Client: My target is a DUF86 domain-containing protein from Alphaproteobacteria: MPSKASDPYRRLIDIRDNIRFAHSFVEGLTYEAFSGNLLVFYGVTRRLEIISEASRGLPAELKERHSHIQWSAIAGAGNVYRHDNVYRHDYEAVERRLIWGTIHERLPELLAVVEQELAGSSE

My starting minibinder is: MTREEALRELVDILPFIRRYMERRYRESGSGASPEEIERNIRNAQRQAIEPFLTDPRFRRYLD

This is the structural model for those sequences.
């Protein structure tokens, strides 16, 4: 039994739940309020890490059915604090802006896809 | 957010903050002492969970 990617259905559930969680953290917030709140910032950043990892294990066939989703961008979203950003004195501001954009611009589309796939497989 | 989800978040976010900050210190080359790094991580962890103790939006999940 594969231990890492045994169930696409479970990955879809993880993605759905964590998108909803991320959105609840930022609900009603401006970017400035998001950026200045450690619970919100770390909370949504952790949610993105989980979403990214779960998305990397989804079947290629599923991703091909939804080619309007930028799957590589989703898979890389948890890596916004990678080495290539560390040499800037403003790297936290860049990271926060990227996370904010992902939450509001990419996650809603992904959520719709995930909910559609779950409804089709909920037998 | 349910109470169970809030408790899971509290448990989950603390090790994440440590992993996140350790990576940043390692990659930044800051030169901070191990004791300073540990103090800063602990302070960030404390600040991040404080809203569950004091902010009505989050505190209600523990009641």
């Amino acid at each position: 039994m594969p231990s890492k990617a045994s169930d696409p259905y479970r990955r879809l559930i993880d993605i759905r739940d964590n998108i909803r969680f991320a959105h609840s953290f930022v609900e009603g917030l401006t970017y400035e309020a998001f950026s200045g709140n450690l619970l919100v910032f770390y909370g949504v950043t952790r949610r993105l890490e989980i979403i990214s990892e779960a998305s990397r294990g989804l079947p290629a066939e599923l991703k091909e059915r939804h080619s309007h989703i930028q799957w590589s961008a989703i898979a890389g979203a948890g890596n916004v604090y990678r080495h290539d950003n560390v040499y800037r004195h403003d790297y936290e501001a860049v990271e926060r802006r990227l996370i904010w954009g992902t939450i509001h611009e990419r996650l809603p589309e992904l959520l719709a896809v995930v909910e559609q796939e779950l409804a089709g497989s909920s037998e | 957010m349910t109470r169970e989800e809030a408790l899971r978040e509290l448990v989950d976010i603390l090790p994440f903050i440590r992993r996140y900050m350790e990576r940043r210190y390692r990659e930044s080359g800051s030169g901070a002492s191990p004791e300073e790094i540990e103090r800063n991580i602990r302070n960030a962890q404390r600040q991040a969970i404080e809203p569950f103790l004091t902010d009505p939006r989050f505190r209600r999940y523990l009641d």

Consultant: The target site is mostly helical, with hydrophobic F25, L38 and L39, aromatic Y42 and Y81, and charged R46, R47 and E95. Every structure and outcome here is computed, with no affinity measurements behind it. The starting binder has no reliable pose.

Client: Does D12V+A48E improve binding, or is it a liability? Neither position, in binder helices 1 and 2 respectively, has defined contacts.

Consultant: It's a predicted liability. The pose stays uncertain, and neither substitution can be blamed alone.

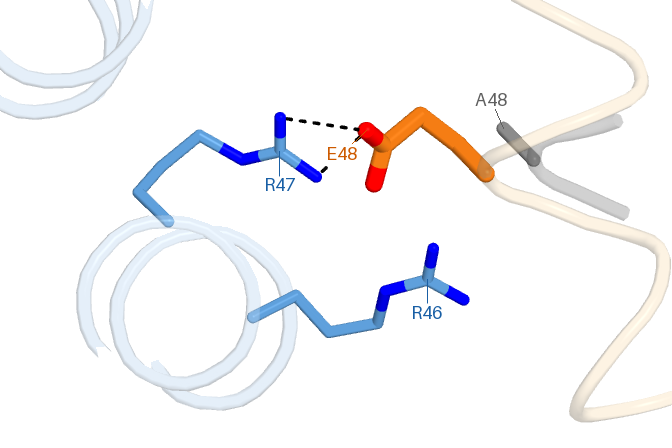
A48E near target R46 and R47, with the old binder overlaid on the new pose (old side chain gray, new orange, target blue). Here and below, any dashes link polar atoms that lie close in one sampled model; the text counts only contacts that most of the models share.

Client: Weaker or stronger with A48K alone, again with no known contacts?

Consultant: Weaker, by prediction. Without a dependable pose, the cause is unclear.

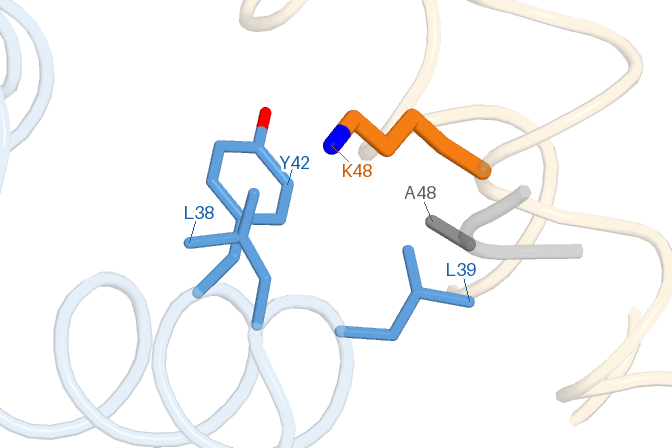
A48K near target L38, L39 and Y42.

Client: I only have budget for improvements. Does I17W qualify? Helix 1's I17 has no established partner.

Consultant: It doesn't; predicted binding drops. The binder remains unplaced, so we keep the starting sequence.

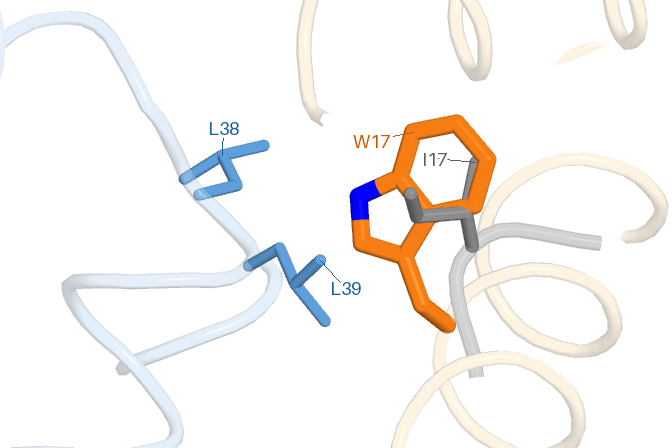
I17W near target L38 and L39, with the old binder overlaid on the new pose.

Client: Does D12Y help or hurt? D12 has no assigned contacts either.

Consultant: It's predicted to help, making this mutant the incumbent, our best so far. A credible pose emerges, with Y12 against target R46. An aromatic face can lie along an arginine, which may anchor the helix.

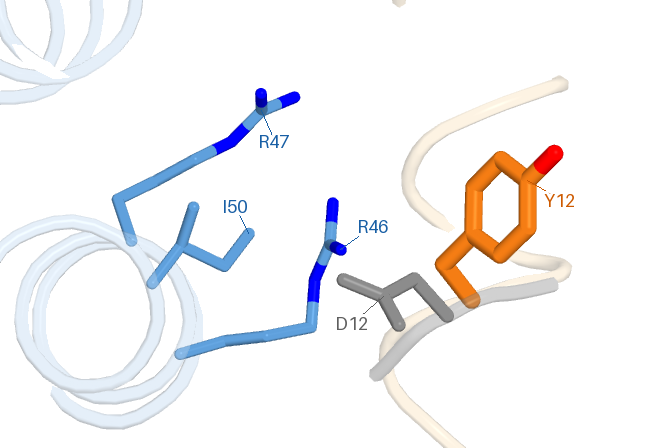
D12Y near target R46, R47 and I50.

Client: Stronger or weaker with Y20F? In helix 1, Y20 touches target Y42, T45 and Y81 and hydrogen-bonds to E95.

Consultant: Much weaker in the prediction, with no trustworthy pose. Phenylalanine lacks the hydroxyl, so this version of the binder may depend on that bond.

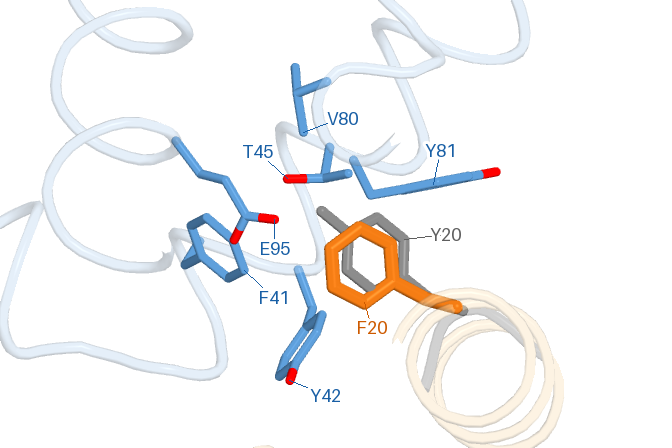
Y20F near target Y42, T45, Y81 and E95.

Client: Does E27L earn a place? Binder E27, in helix 1, touches target Y81 and forms a salt bridge with R82.

Consultant: No; predicted binding is about level. Leucine keeps the Y81 contact, while the R82 bridge and binder R23's bridge to target E49 disappear. Both seem dispensable, but the incumbent stays.

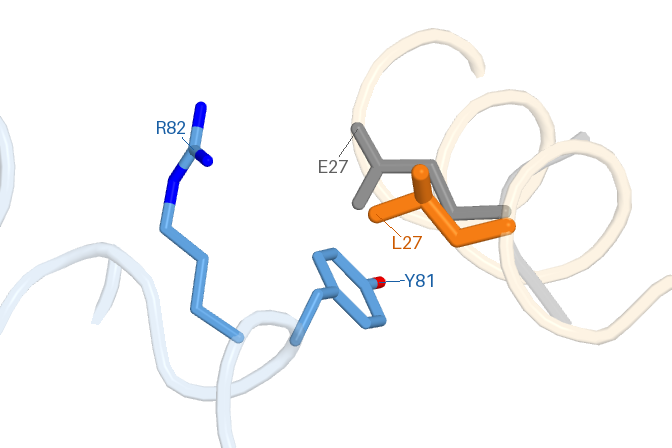
E27L near target Y81 and R82.

Client: Is A48I an improvement or a liability? A48 now rests against target L38.

Consultant: A large predicted liability, leaving no convincing pose. A branched side chain may not fit where a methyl does.

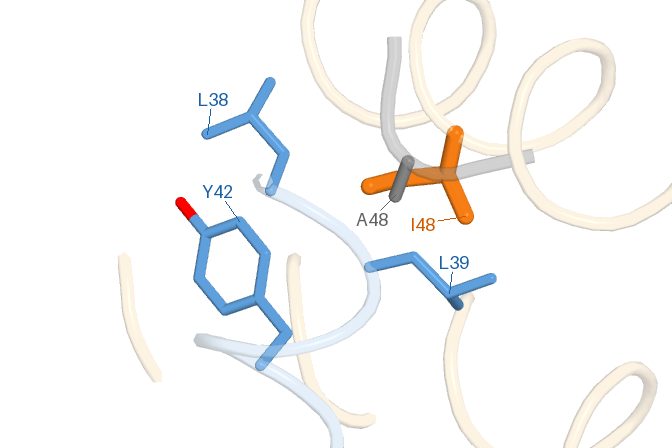
A48I near target L38, L39 and Y42.

Client: Weaker or stronger with R23P+R24I? In helix 1, R23 bridges to target E49 and hydrogen-bonds to Y81; R24 touches target Y91 and bridges to E95.

Consultant: Far weaker, as modelled, and the pose becomes unreliable. Both charges go, and proline can disrupt a helix, but their effects can't be separated.

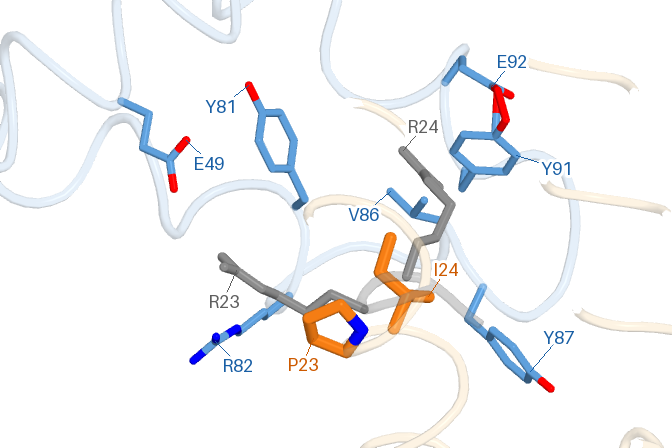
R23P+R24I near target E49, Y81, Y91 and E92.

Client: Is A48F worth funding, replacing that alanine beside target L38?

Consultant: No; expected binding falls sharply, with no settled pose. Every larger residue tried here does worse, charged or hydrophobic, suggesting limited room.

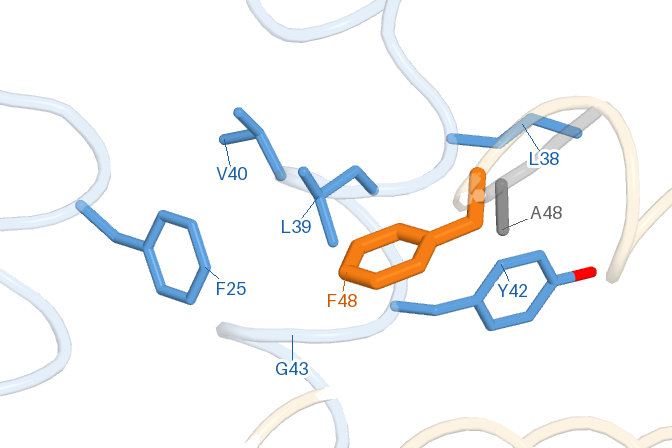
A48F, overlaid on the earlier pose, near target L38, L39 and Y42.

Client: Does I17Y help or hinder? I17 now lies against target Y42.

Consultant: It's predicted to hinder badly, and the placement becomes uncertain. Like tryptophan, tyrosine may be too bulky and rigid here.

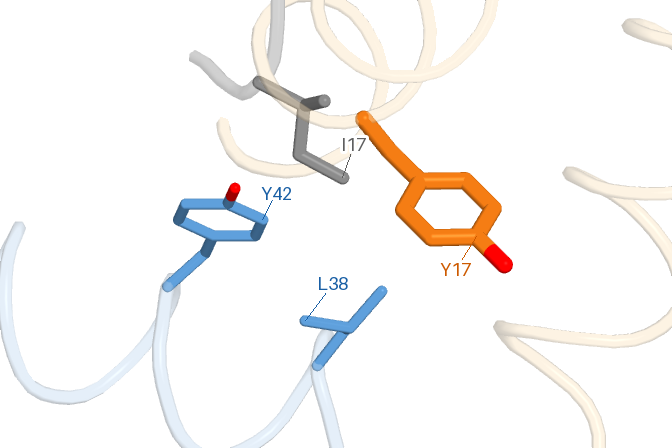
I17Y near target L38 and Y42.

Client: Stronger or weaker with P51T? P51, in helix 2, touches target L39.

Consultant: Stronger, by prediction, so it joins the incumbent. T51 still meets L39. Binder I13 shifts from target Y42 to G43, F58 reaches target F25, and D55 hydrogen-bonds to target N37, while the binder's E27 and A48 lose packing with R82 and L38. Removing proline may let the helix settle better.

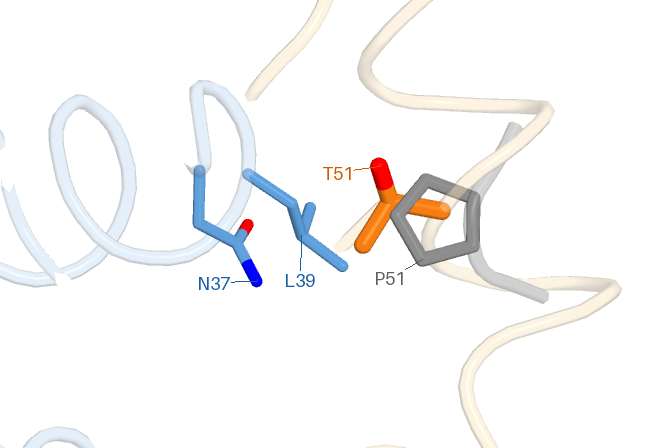
P51T near target N37 and L39.

Client: Does I17M make the budget, at that contact with target Y42?

Consultant: It does; computed binding rises, and we keep it. M17 holds Y42, binder R24 gains a hydrogen bond to that tyrosine, and F58 adds target V40, though D55 releases N37. Flexible methionine probably adapts where rings cannot.

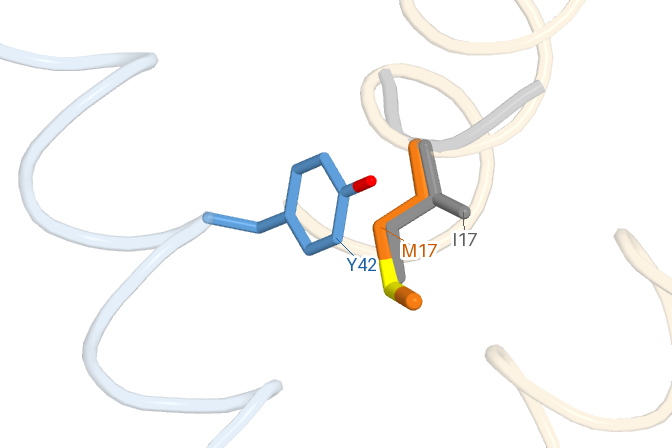
I17M beside target Y42.

Client: Is F16N a gain or a liability? Helix 1's F16 sits against target Y42, T45 and R46.

Consultant: A major predicted liability. N16 retains only Y42, the pose shifts, and binder Y20 loses target T45 and Y81. New contacts, including a hydrogen bond from binder Y12 to T45, apparently can't replace the ring's broad surface.

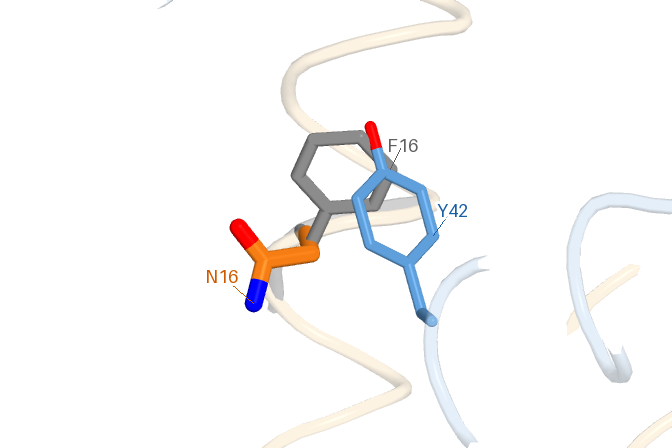
F16N beside target Y42, with the old binder overlaid on the new pose.

Client: Weaker or stronger with Y20I+F58L? Y20 engages target Y42, T45, Y81 and E95; F58, in a loop, covers target F25, L39 and V40.

Consultant: Much weaker, as computed. I20 loses T45 and E95, L58 loses F25, and binder R23 and R24 lose polar links to target Y81 and E92. Smaller side chains probably cover less, though either substitution could be responsible.

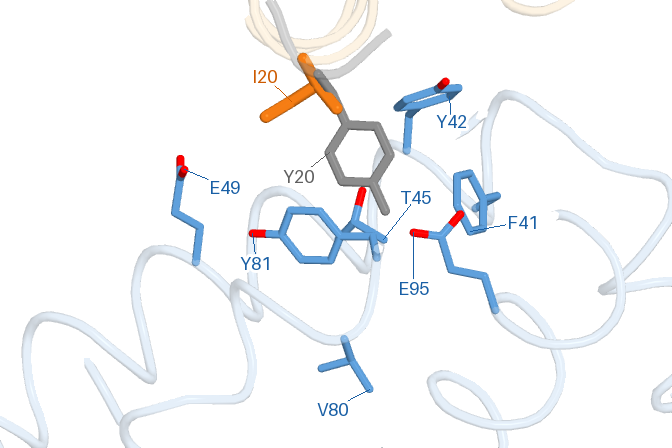
Y20I near target Y42, T45, Y81 and E95.

Client: Does Q47W qualify? Binder Q47, in helix 2, touches target L38.

Consultant: It doesn't; predicted binding drops steeply, without a reliable pose. The indole may crowd this edge.

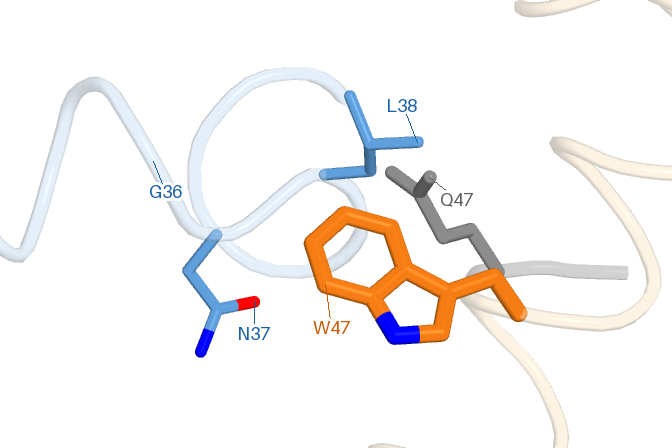
Q47W near target G36, N37 and L38.

Client: Does R23K help or hurt? R23 bridges to target E49 and hydrogen-bonds to Y81, but sits near positively charged R82.

Consultant: Neither; it's predicted to be roughly neutral, so R23 stays. Lysine keeps only the Y81 packing. Less repulsion from R82 may offset the lost bonds.

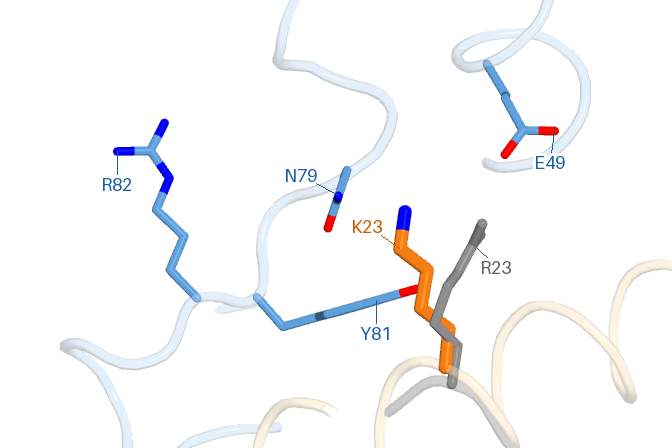
R23K near target E49, Y81 and R82.

Client: Stronger or weaker with E9Q+R57P? Helix 1's E9 touches target F25 and bridges to R46 and R47. Loop residue R57 touches target L29 and hydrogen-bonds to the backbone of S24 and F25.

Consultant: Far weaker by prediction, with no dependable pose. Glutamine lacks the charge and proline the hydrogen-bond donors; either loss could matter.

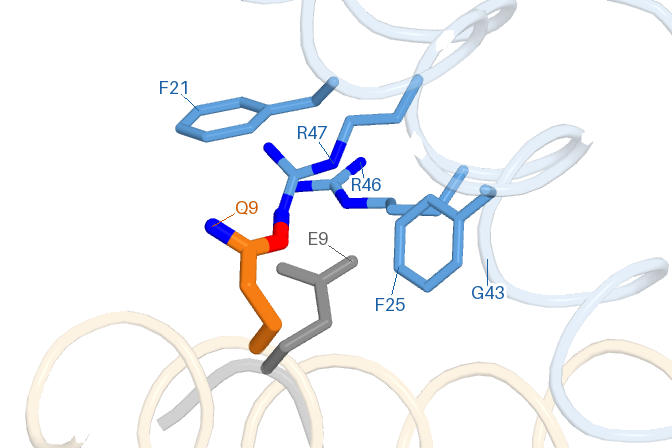
E9Q near target F25, R46 and R47.

Client: Does P15A+Y20F merit the money? P15, in helix 1, has no consistent target contact; Y20 still bonds to target E95 beside Y42, T45 and Y81.

Consultant: It does; predicted binding improves, and both carry forward. A15 makes no steady contact either, while F20 trades E95 for target V80. Binder I13 regains target Y42, although M21 and R24 lose their links to it. Alanine may regularize the helix enough to make the hydroxyl unnecessary. But P51T and I17M have also arrived since Y20F fared badly, so P15A can't take sole credit.

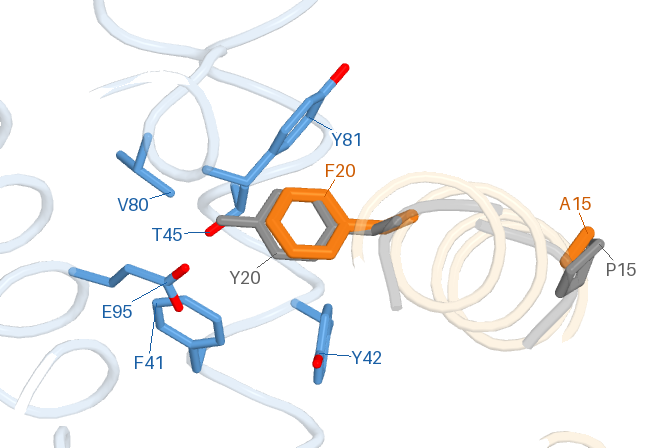
P15A+Y20F, with target Y42, T45, V80, Y81 and E95.

Client: Which design is best overall?

Consultant: That one, D12Y+P15A+I17M+Y20F+P51T, with a confident modelled interface and far better predicted binding than the start: MTREEALRELVYILAFMRRFMERRYRESGSGASPEEIERNIRNAQRQAIETFLTDPRFRRYLD

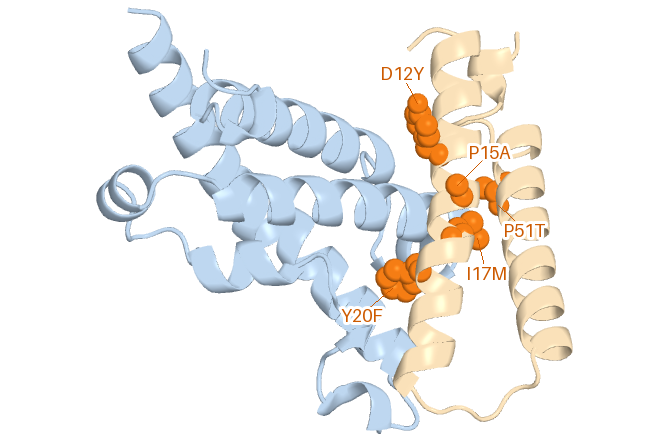
The final complex, with target pale blue, binder pale orange and changed side chains as orange spheres.

Client: What does this target want from a binder?

Consultant: The predictions favor a hydrophobic helix face across target Y42, T45, R46 and Y81: aromatics at binder positions 12, 16 and 20, isoleucine at 13 and flexible methionine at 17. Binder A48, T51, F52 and F58 surround target L39. Around the edges, binder E9 pairs with target R46 and R47, R24 with target E95, and R57 with the target backbone, though these were only altered in double mutants. The salt bridges from binder positions 23 and 27 look optional.

The predictions argue against rings at binder position 17, tryptophan at 47, enlarging A48 and a small polar residue at 16. They lean against helical prolines, and favor F20 over tyrosine only alongside the other substitutions.